# Side-chain replacements in a minibinder against a barstar domain protein

The target was a barstar (barnase inhibitor) domain-containing protein from Pseudomonadota.

Target sequence: MKIAHPFRYEEELHNYHQKDAFVAVLPTGIATKSVLLEALASVLAFPAYFGSNWDALFDCLRDFSWMSEHDIVLIHPELPMLPESDLKIYLRLLRDSVLDWRPEEAHHFDVVFAKSEEETVERLLCDGW

Starting minibinder sequence: MSEIERLGLEVFRELLAEIDEFGSPEEVSERFRAEFLEALAAAGLTRAALFGDFENESEEIRARRRLYFRVRNEFARRLREALERRAQ

Folding the sequences together gives this model.
């Protein structure tokens, strides 16, 4: 059974603002897994022990203990241009990270994509492996 | 008490007894994460058993994963607070 949609889609990302939130904006031009992981570590201020792999990313997106803000927002000005298999893993990891935070916990995590990419993102989330 | 909770408490108590040996909140948080995962693995709860894979997401796996993260975050928080109180 499907649950609440995990991602937000916005038509205007260049002036995105959310009061009292930590807003992280990924750079454009990401074309490899290693560059994506480095960019995420940079914009989300991951601790130095970050191991630069999918499991390490998942651990960090469910931690945020280095953040003082309750609300953490990750903005994708464009989808990373990864091989489709890696992009599917990334999107599912993001979905699970968003959905795993409970209201009573210290943080809330939101993921934002451009409205124009909604159909692609939702298709990749629903594709089986 | 679940095995995840029991092992988390055990590692917490060990690190709390050594709290004065840590130089920063980040250091104690990472040590807890590493030792907790090691204890879980020794008990047969590998990362795969805790998280599943992204293709087979059952409610049982999701519930176990949420419990793991809640236990990790709670005890790491308590250790960070204990360290900060002693660093007066």
């Amino acid at each position: 059974m499907k649950i609440a949609h995990p991602f937000r889609y916005e038509e205007e990302l260049h002036n995105y603002h959310q009061k009292d939130a930590f807003v992280a904006v990924l750079p454009t031009g990401i074309a490899t897994k290693s560059v994506l992981l480095e960019a995420l570590a940079s914009v989300l201020a991951f601790p130095a022990y970050f191991g630069s792999n999918w499991d390490a990313l998942f651990d960090c997106l469910r931690d945020f203990s280095w953040m003082s803000e309750h609300d953490i927002v990750l903005i994708h000005p464009e989808l990373p241009m990864l091989p489709e298999s890696d992009l599917k893993i990334y999107l599912r990891l993001l979905r699970d990270s968003v959905l795993d935070w409970r209201p009573e916990e210290a943080h809330h995590f939101d993921v934002v994509f451009a409205k124009s990419e909604e159909e692609t993102v939702e298709r990749l989330l629903c594709d089986g492996w | 008490m679940s095995e995840i909770e029991r092992l988390g408490l055990e590692v917490f108590r060990e690190l709390l007894a050594e709290i004065d040996e840590f130089g920063s909140p980040e250091e104690v948080s990472e040590r807890f994460r590493a030792e907790f995962l090691e204890a879980l693995a020794a008990a047969g709860l590998t990362r795969a058993a805790l998280f599943g894979d992204f293709e087979n997401e059952s409610e049982e796996i999701r519930a176990r994963r949420r419990l793991y993260f809640r236990v990790r975050n709670e005890f790491a928080r308590r250790l960070r607070e204990a360290l900060e109180r002693r660093a007066q």

Every structure and every effect on binding described here was computed rather than measured.

## F69Y

Replacing F69, in the binder's fourth helix, with tyrosine was predicted to be advantageous. The ring still lay against target F58, D59 and R62, and the residue now also hydrogen bonded to D59. Nearby, binder N73 gained a hydrogen bond to target E105. A ring with a polar edge probably suited this partly charged surface better than phenylalanine did. The mutant became the parent, the design on which further replacements were made.

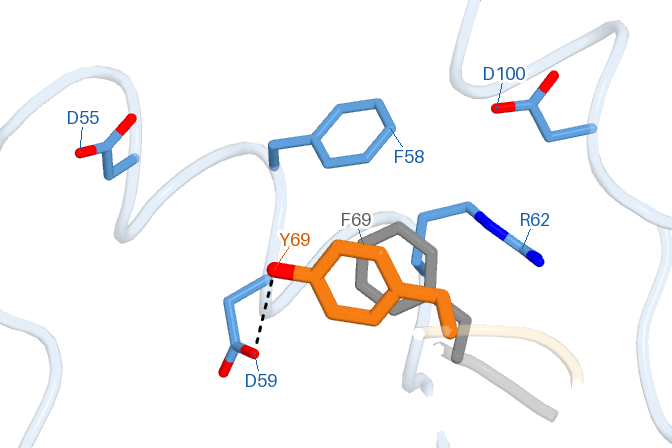
F69Y, with the old side chain in gray, the new one in orange and target D55, F58, D59, R62 and D100 in blue. Throughout, dashed lines are the polar contacts of just the one model drawn; some don't hold up in repeat predictions, and the text doesn't count them.

## R62Y

In the same binder helix, R62Y was predicted to be severely damaging. The arginine had merely sat near the like charge of target R95, yet with tyrosine there the binder could not be placed reliably on the target. The parent's contacts did not explain so large a loss. Arginine was retained.

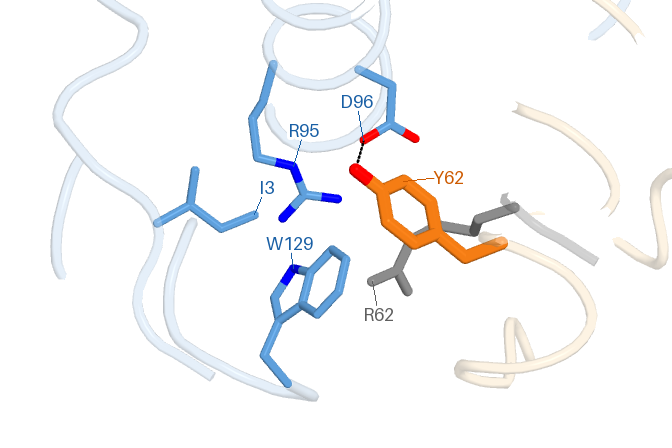
Binder R62Y with target I3, R95, D96 and W129.

## R47H

The prediction for R47H, in the binder's third helix, was advantageous. Although R47 had formed salt bridges with target D55 and D59 in the starting design, it held no persistent contact in the parent. Histidine rested against D55 and hydrogen bonded to it, perhaps because a shorter, less flexible side chain was easier to settle there. H47 was carried forward.

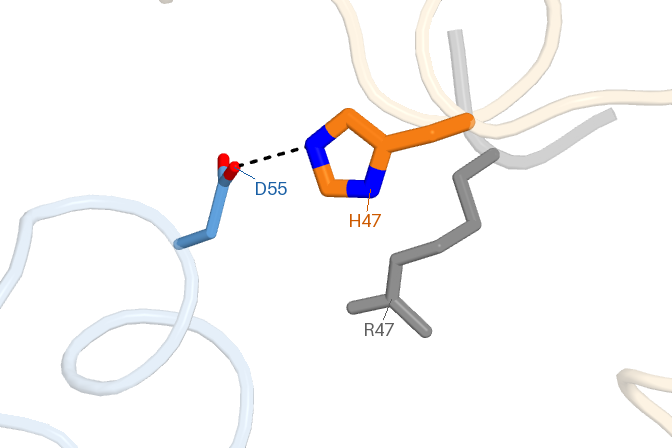
Binder R47H beside target D55.

## F54W

Enlarging a binder loop residue with F54W was predicted to be advantageous. Phenylalanine had lain against target F58, I89 and L93, with a backbone hydrogen bond to R92. Tryptophan preserved all of this, extended the packing to R92 and hydrogen bonded to target D55. Binder E57 also gained salt bridges to target R92 and R95. The indole seemed to cover the hydrophobic patch more fully while offering its NH to the acid at the rim. This mutant became the parent.

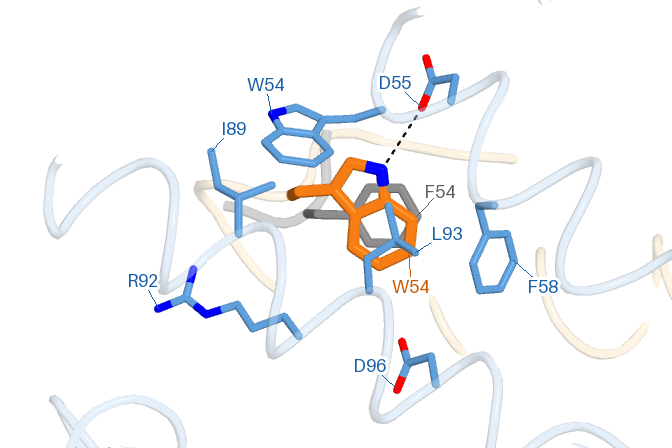
Binder F54W among target W54, D55, F58, I89, R92, L93 and D96.

## E57P

Further along the binder loop, E57P was predicted to be damaging. Glutamate had leaned on target R92 and paired with R92 and R95, whereas proline made no lasting contact. Binder W54 also lost its packing and backbone hydrogen bond with R92, and now touched the target's own W54. Proline restricts the backbone, so it may have bent the loop away from its preferred shape. The parent was unchanged.

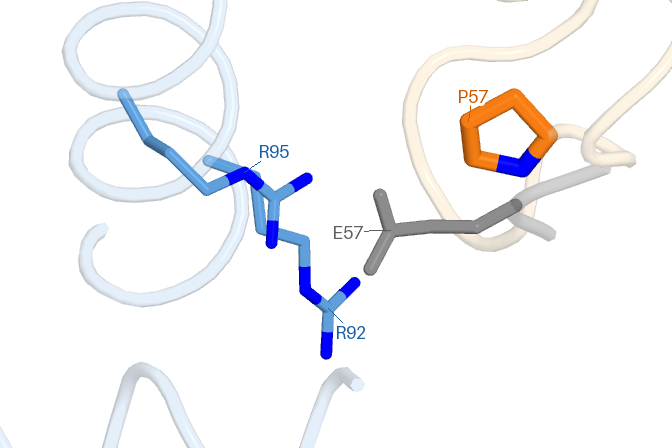
Binder E57P with target R92 and R95.

## R66N

R66N, in the binder's fourth helix, was predicted to be tolerated, with little change either way. Asparagine stayed against target D100 but gave up the arginine's salt bridge to it. Binder R62 took up a bridge to D100, which may have compensated. Binder R70 meanwhile lost both a hydrogen bond to the D100 backbone and its unfavorable proximity to target R62. The replacement was not adopted.

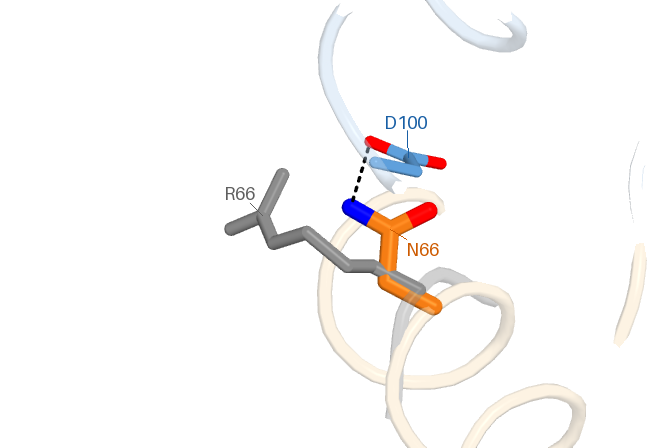
Binder R66N beside target D100.

## R72N

Shortening binder R72 to asparagine, also in the fourth helix, was predicted to be severely damaging. The arginine had formed a salt bridge with target D59, and the mutant yielded no trustworthy bound arrangement. Asparagine has neither the charge nor the reach of arginine, which suggested that this ion pair helped to position the helix. R72 stayed.

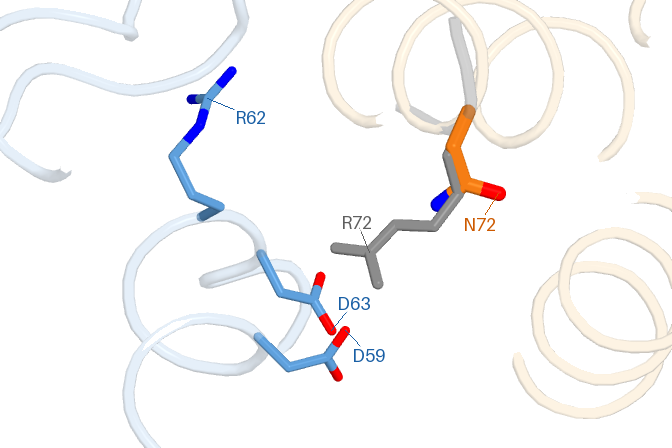
Binder R72N, with the mutant superimposed on the parent's pose, near target D59, R62 and D63.

## R66A

Cutting binder R66 back to alanine was predicted to be advantageous. The methyl group still touched target D100, although the salt bridge was gone. Binder R70 again lost its closeness to target R62 and its hydrogen bond to the D100 backbone. Asparagine had caused the same losses without a benefit, so these contacts did not account for the gain. Alanine's small size and strong preference for helices may have made the difference. A66 joined the parent.

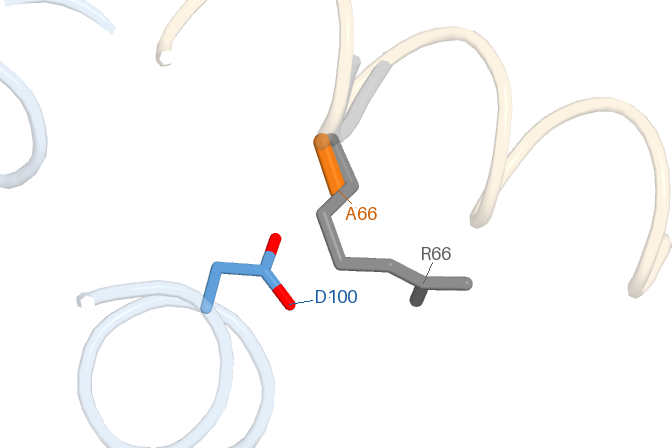
Binder R66A beside target D100.

## R62Y in the A66 parent

Made in the new parent, binder R62Y was predicted to be damaging. By now the arginine formed a salt bridge with target D96 while remaining near R95, and tyrosine only grazed those residues. Losing the bridge may have contributed, but tyrosine had also fared badly when there was no bridge to lose. A bulky, rigid ring was possibly a poor fit at this point in the helix. The mutant was set aside.

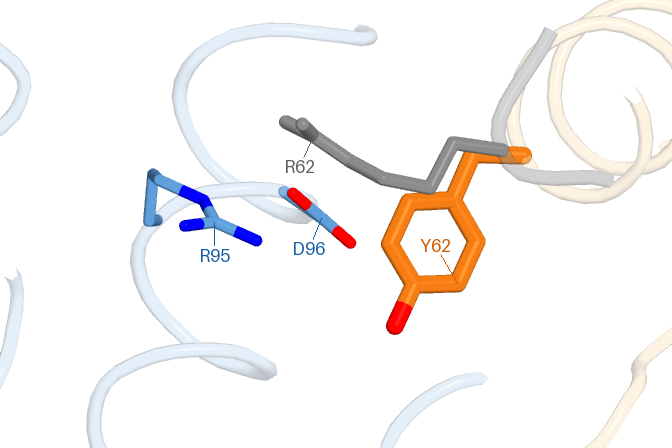
Binder R62Y with target R95 and D96.

## E57L

The binder loop replacement E57L was predicted to be tolerated, leaving the mutant about level with the parent. Leucine gave up the packing on target R92 and the salt bridges to R92 and R95, and only brushed D96. Those bridges apparently brought little net benefit, perhaps because glutamate also sat near the negative charge of D96. This pointed to backbone geometry as the likelier trouble with proline. The parent kept E57.

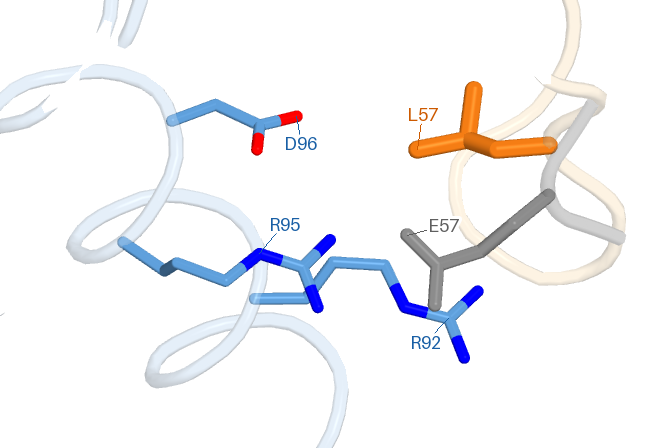
Binder E57L with target R92, R95 and D96.

## R65Q

Glutamine in place of R65, in the binder's fourth helix, was predicted to be damaging. It maintained contact with target F58 but could not reproduce the salt bridge to D96. The binder loop also loosened around target R92, which lost its packing with W54 and its backbone hydrogen bond with E55. New contacts from binder R62 to target D96 and D100 apparently did not make up for this, and R65 was retained.

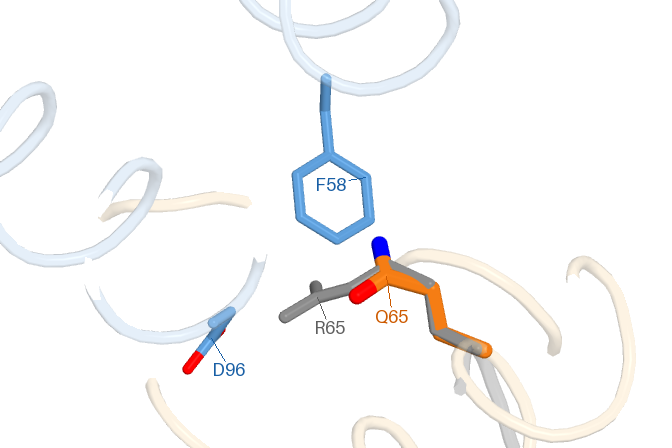
Binder R65Q with target F58 and D96.

## W54A

Removing the indole from the binder loop with W54A was predicted to be severely damaging. Alanine retained none of tryptophan's contacts with target D55, F58, I89, R92 and L93. Binder H47 also lost its hydrogen bond to D55, while binder E55 lost its backbone hydrogen bond to R92 and E57 its packing there. The spread of these losses suggested that tryptophan anchored its neighbors as well as itself. The mutant was discarded.

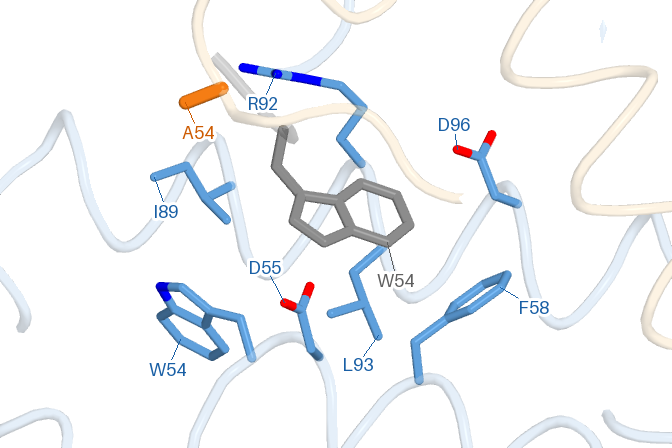
Binder W54A among target W54, D55, F58, I89, R92, L93 and D96.

## W54Y

A smaller aromatic at the same binder position, W54Y, was also predicted to be severely damaging. Tyrosine kept the hydrogen bond to target D55, the backbone bond to R92 and the contact with I89, and it touched target W54. However, it no longer packed against F58, R92 or L93. Binder E55 lost its backbone bond to R92, and E57 its salt bridges. Hydrogen bonding thus seemed insufficient without the indole's broad hydrophobic face. Tryptophan stayed.

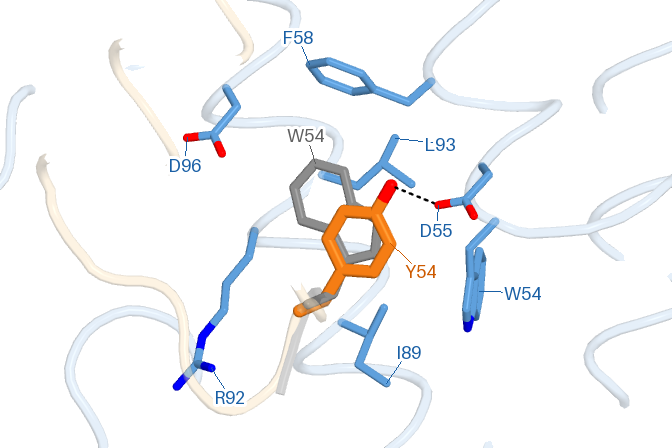
Binder W54Y among target W54, D55, F58, I89, R92, L93 and D96.

## E57P in the A66 parent

In this parent, binder E57P was predicted to be severely damaging. As before, the glutamate's contacts with target R92 and R95 vanished, and binder W54 lost its packing and backbone hydrogen bond with R92. Leucine had shed the same salt bridges without disturbing the tryptophan, which strengthened the inference that proline distorted the loop. The replacement was dropped.

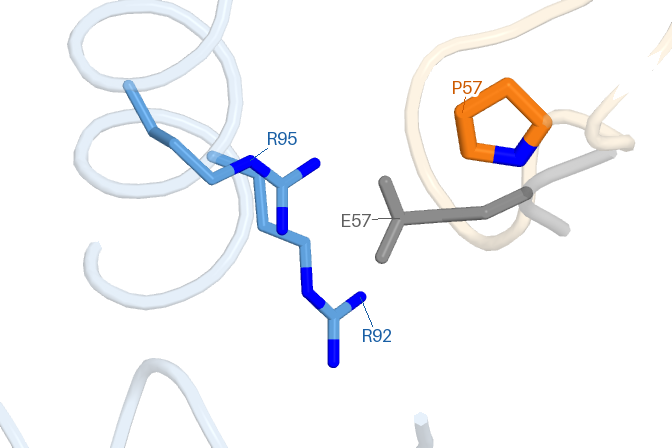
Binder E57P near target R92 and R95.

## R65H

For R65H, in the binder's fourth helix, the predicted effect was severely damaging. Like glutamine, histidine stayed against target F58 but lost the salt bridge to D96, and binder W54 again ceased to pack against target R92. Binder R62 gained a bridge to target D100. Histidine is short and mostly neutral, so both replacements implied a need for a long, positive side chain, although the contacts did not show why histidine cost more. R65 remained.

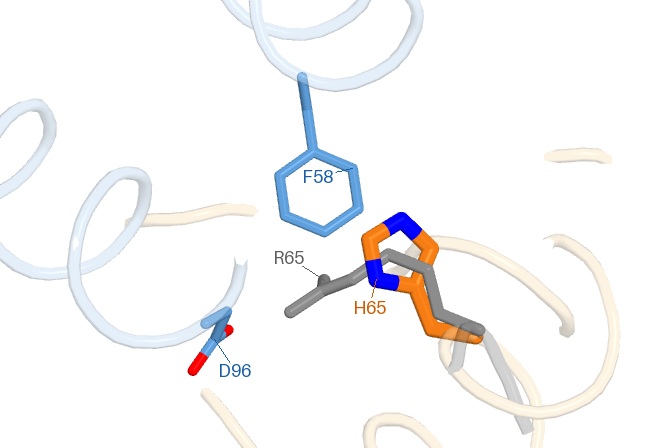
Binder R65H with target F58 and D96.

## E30M

In the binder's second helix, E30M was predicted to be tolerated, with no clear gain or loss. Glutamate had scarcely reached target Y49, whereas methionine settled against it. A flexible nonpolar chain is a reasonable partner for an aromatic ring, but this contact appeared too peripheral to matter much. The parent kept E30.

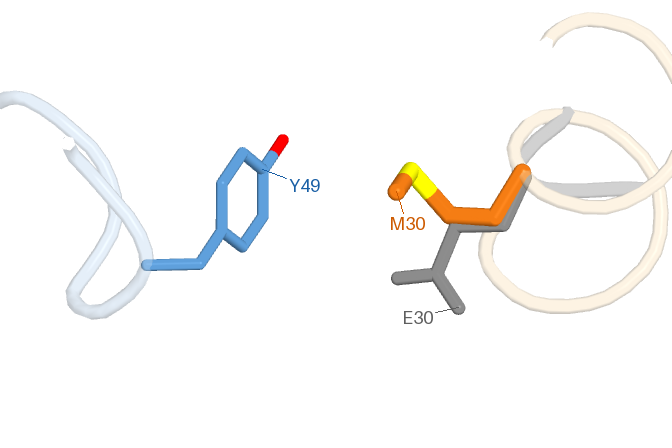
Binder E30M beside target Y49.

## Y69H

Exchanging Y69 for histidine in the binder's fourth helix was predicted to be tolerated and essentially neutral. Histidine still lay against target F58 and R62, but lost both the packing and the hydrogen bond with D59. That particular bond therefore seemed dispensable, at least when another polar aromatic ring occupied the site. Y69 was retained.

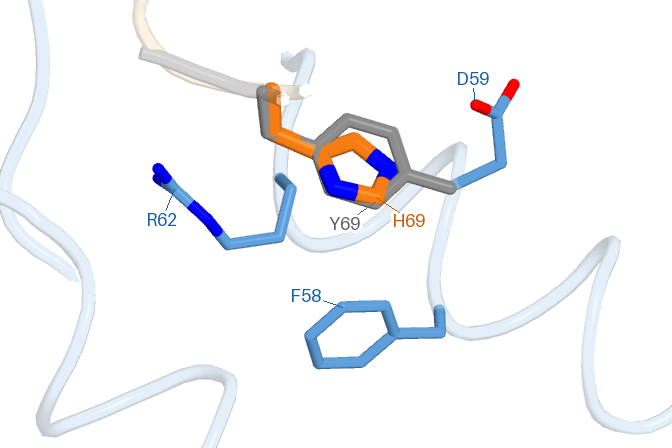
Binder Y69H with target F58, D59 and R62.

## The design with R47H, F54W, R66A and F69Y

The best design was the parent established by R66A, which also carried F69Y, R47H and F54W. It was predicted to be a large improvement on the starting minibinder, and its interface was modelled with confidence.

Final sequence: MSEIERLGLEVFRELLAEIDEFGSPEEVSERFRAEFLEALAAAGLTHAALFGDWENESEEIRARRALYYRVRNEFARRLREALERRAQ

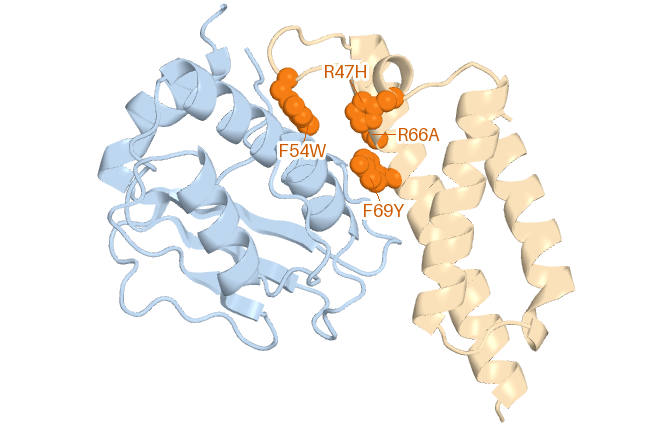
The final complex, with the target in pale blue, the binder in pale orange and the side chains that differ from the start as orange spheres.

## What the target wanted from a binder

The predictions favored a large aromatic anchor on the hydrophobic patch of target F58, I89 and L93. Tryptophan at binder position 54 served best, covering that patch while reaching target D55 and R92. Around it, they favored partners for the target's aspartates: histidine at binder position 47 for D55, and arginines at 65 for D96 and at 72 for D59. Arginine was also preferred to tyrosine at binder position 62. A polar ring at binder position 69, either tyrosine or histidine, suited the surface formed by target F58 and R62.

Not every salt bridge appeared valuable. Alanine was favored over arginine at binder position 66, and position 57 accepted leucine. Extra packing from position 30 made little difference. The changes to avoid in the binder, by these predictions, were a smaller side chain at 54, shorter neutral residues at 65 or 72, tyrosine at 62, and proline at 57 in the loop that carried the anchor.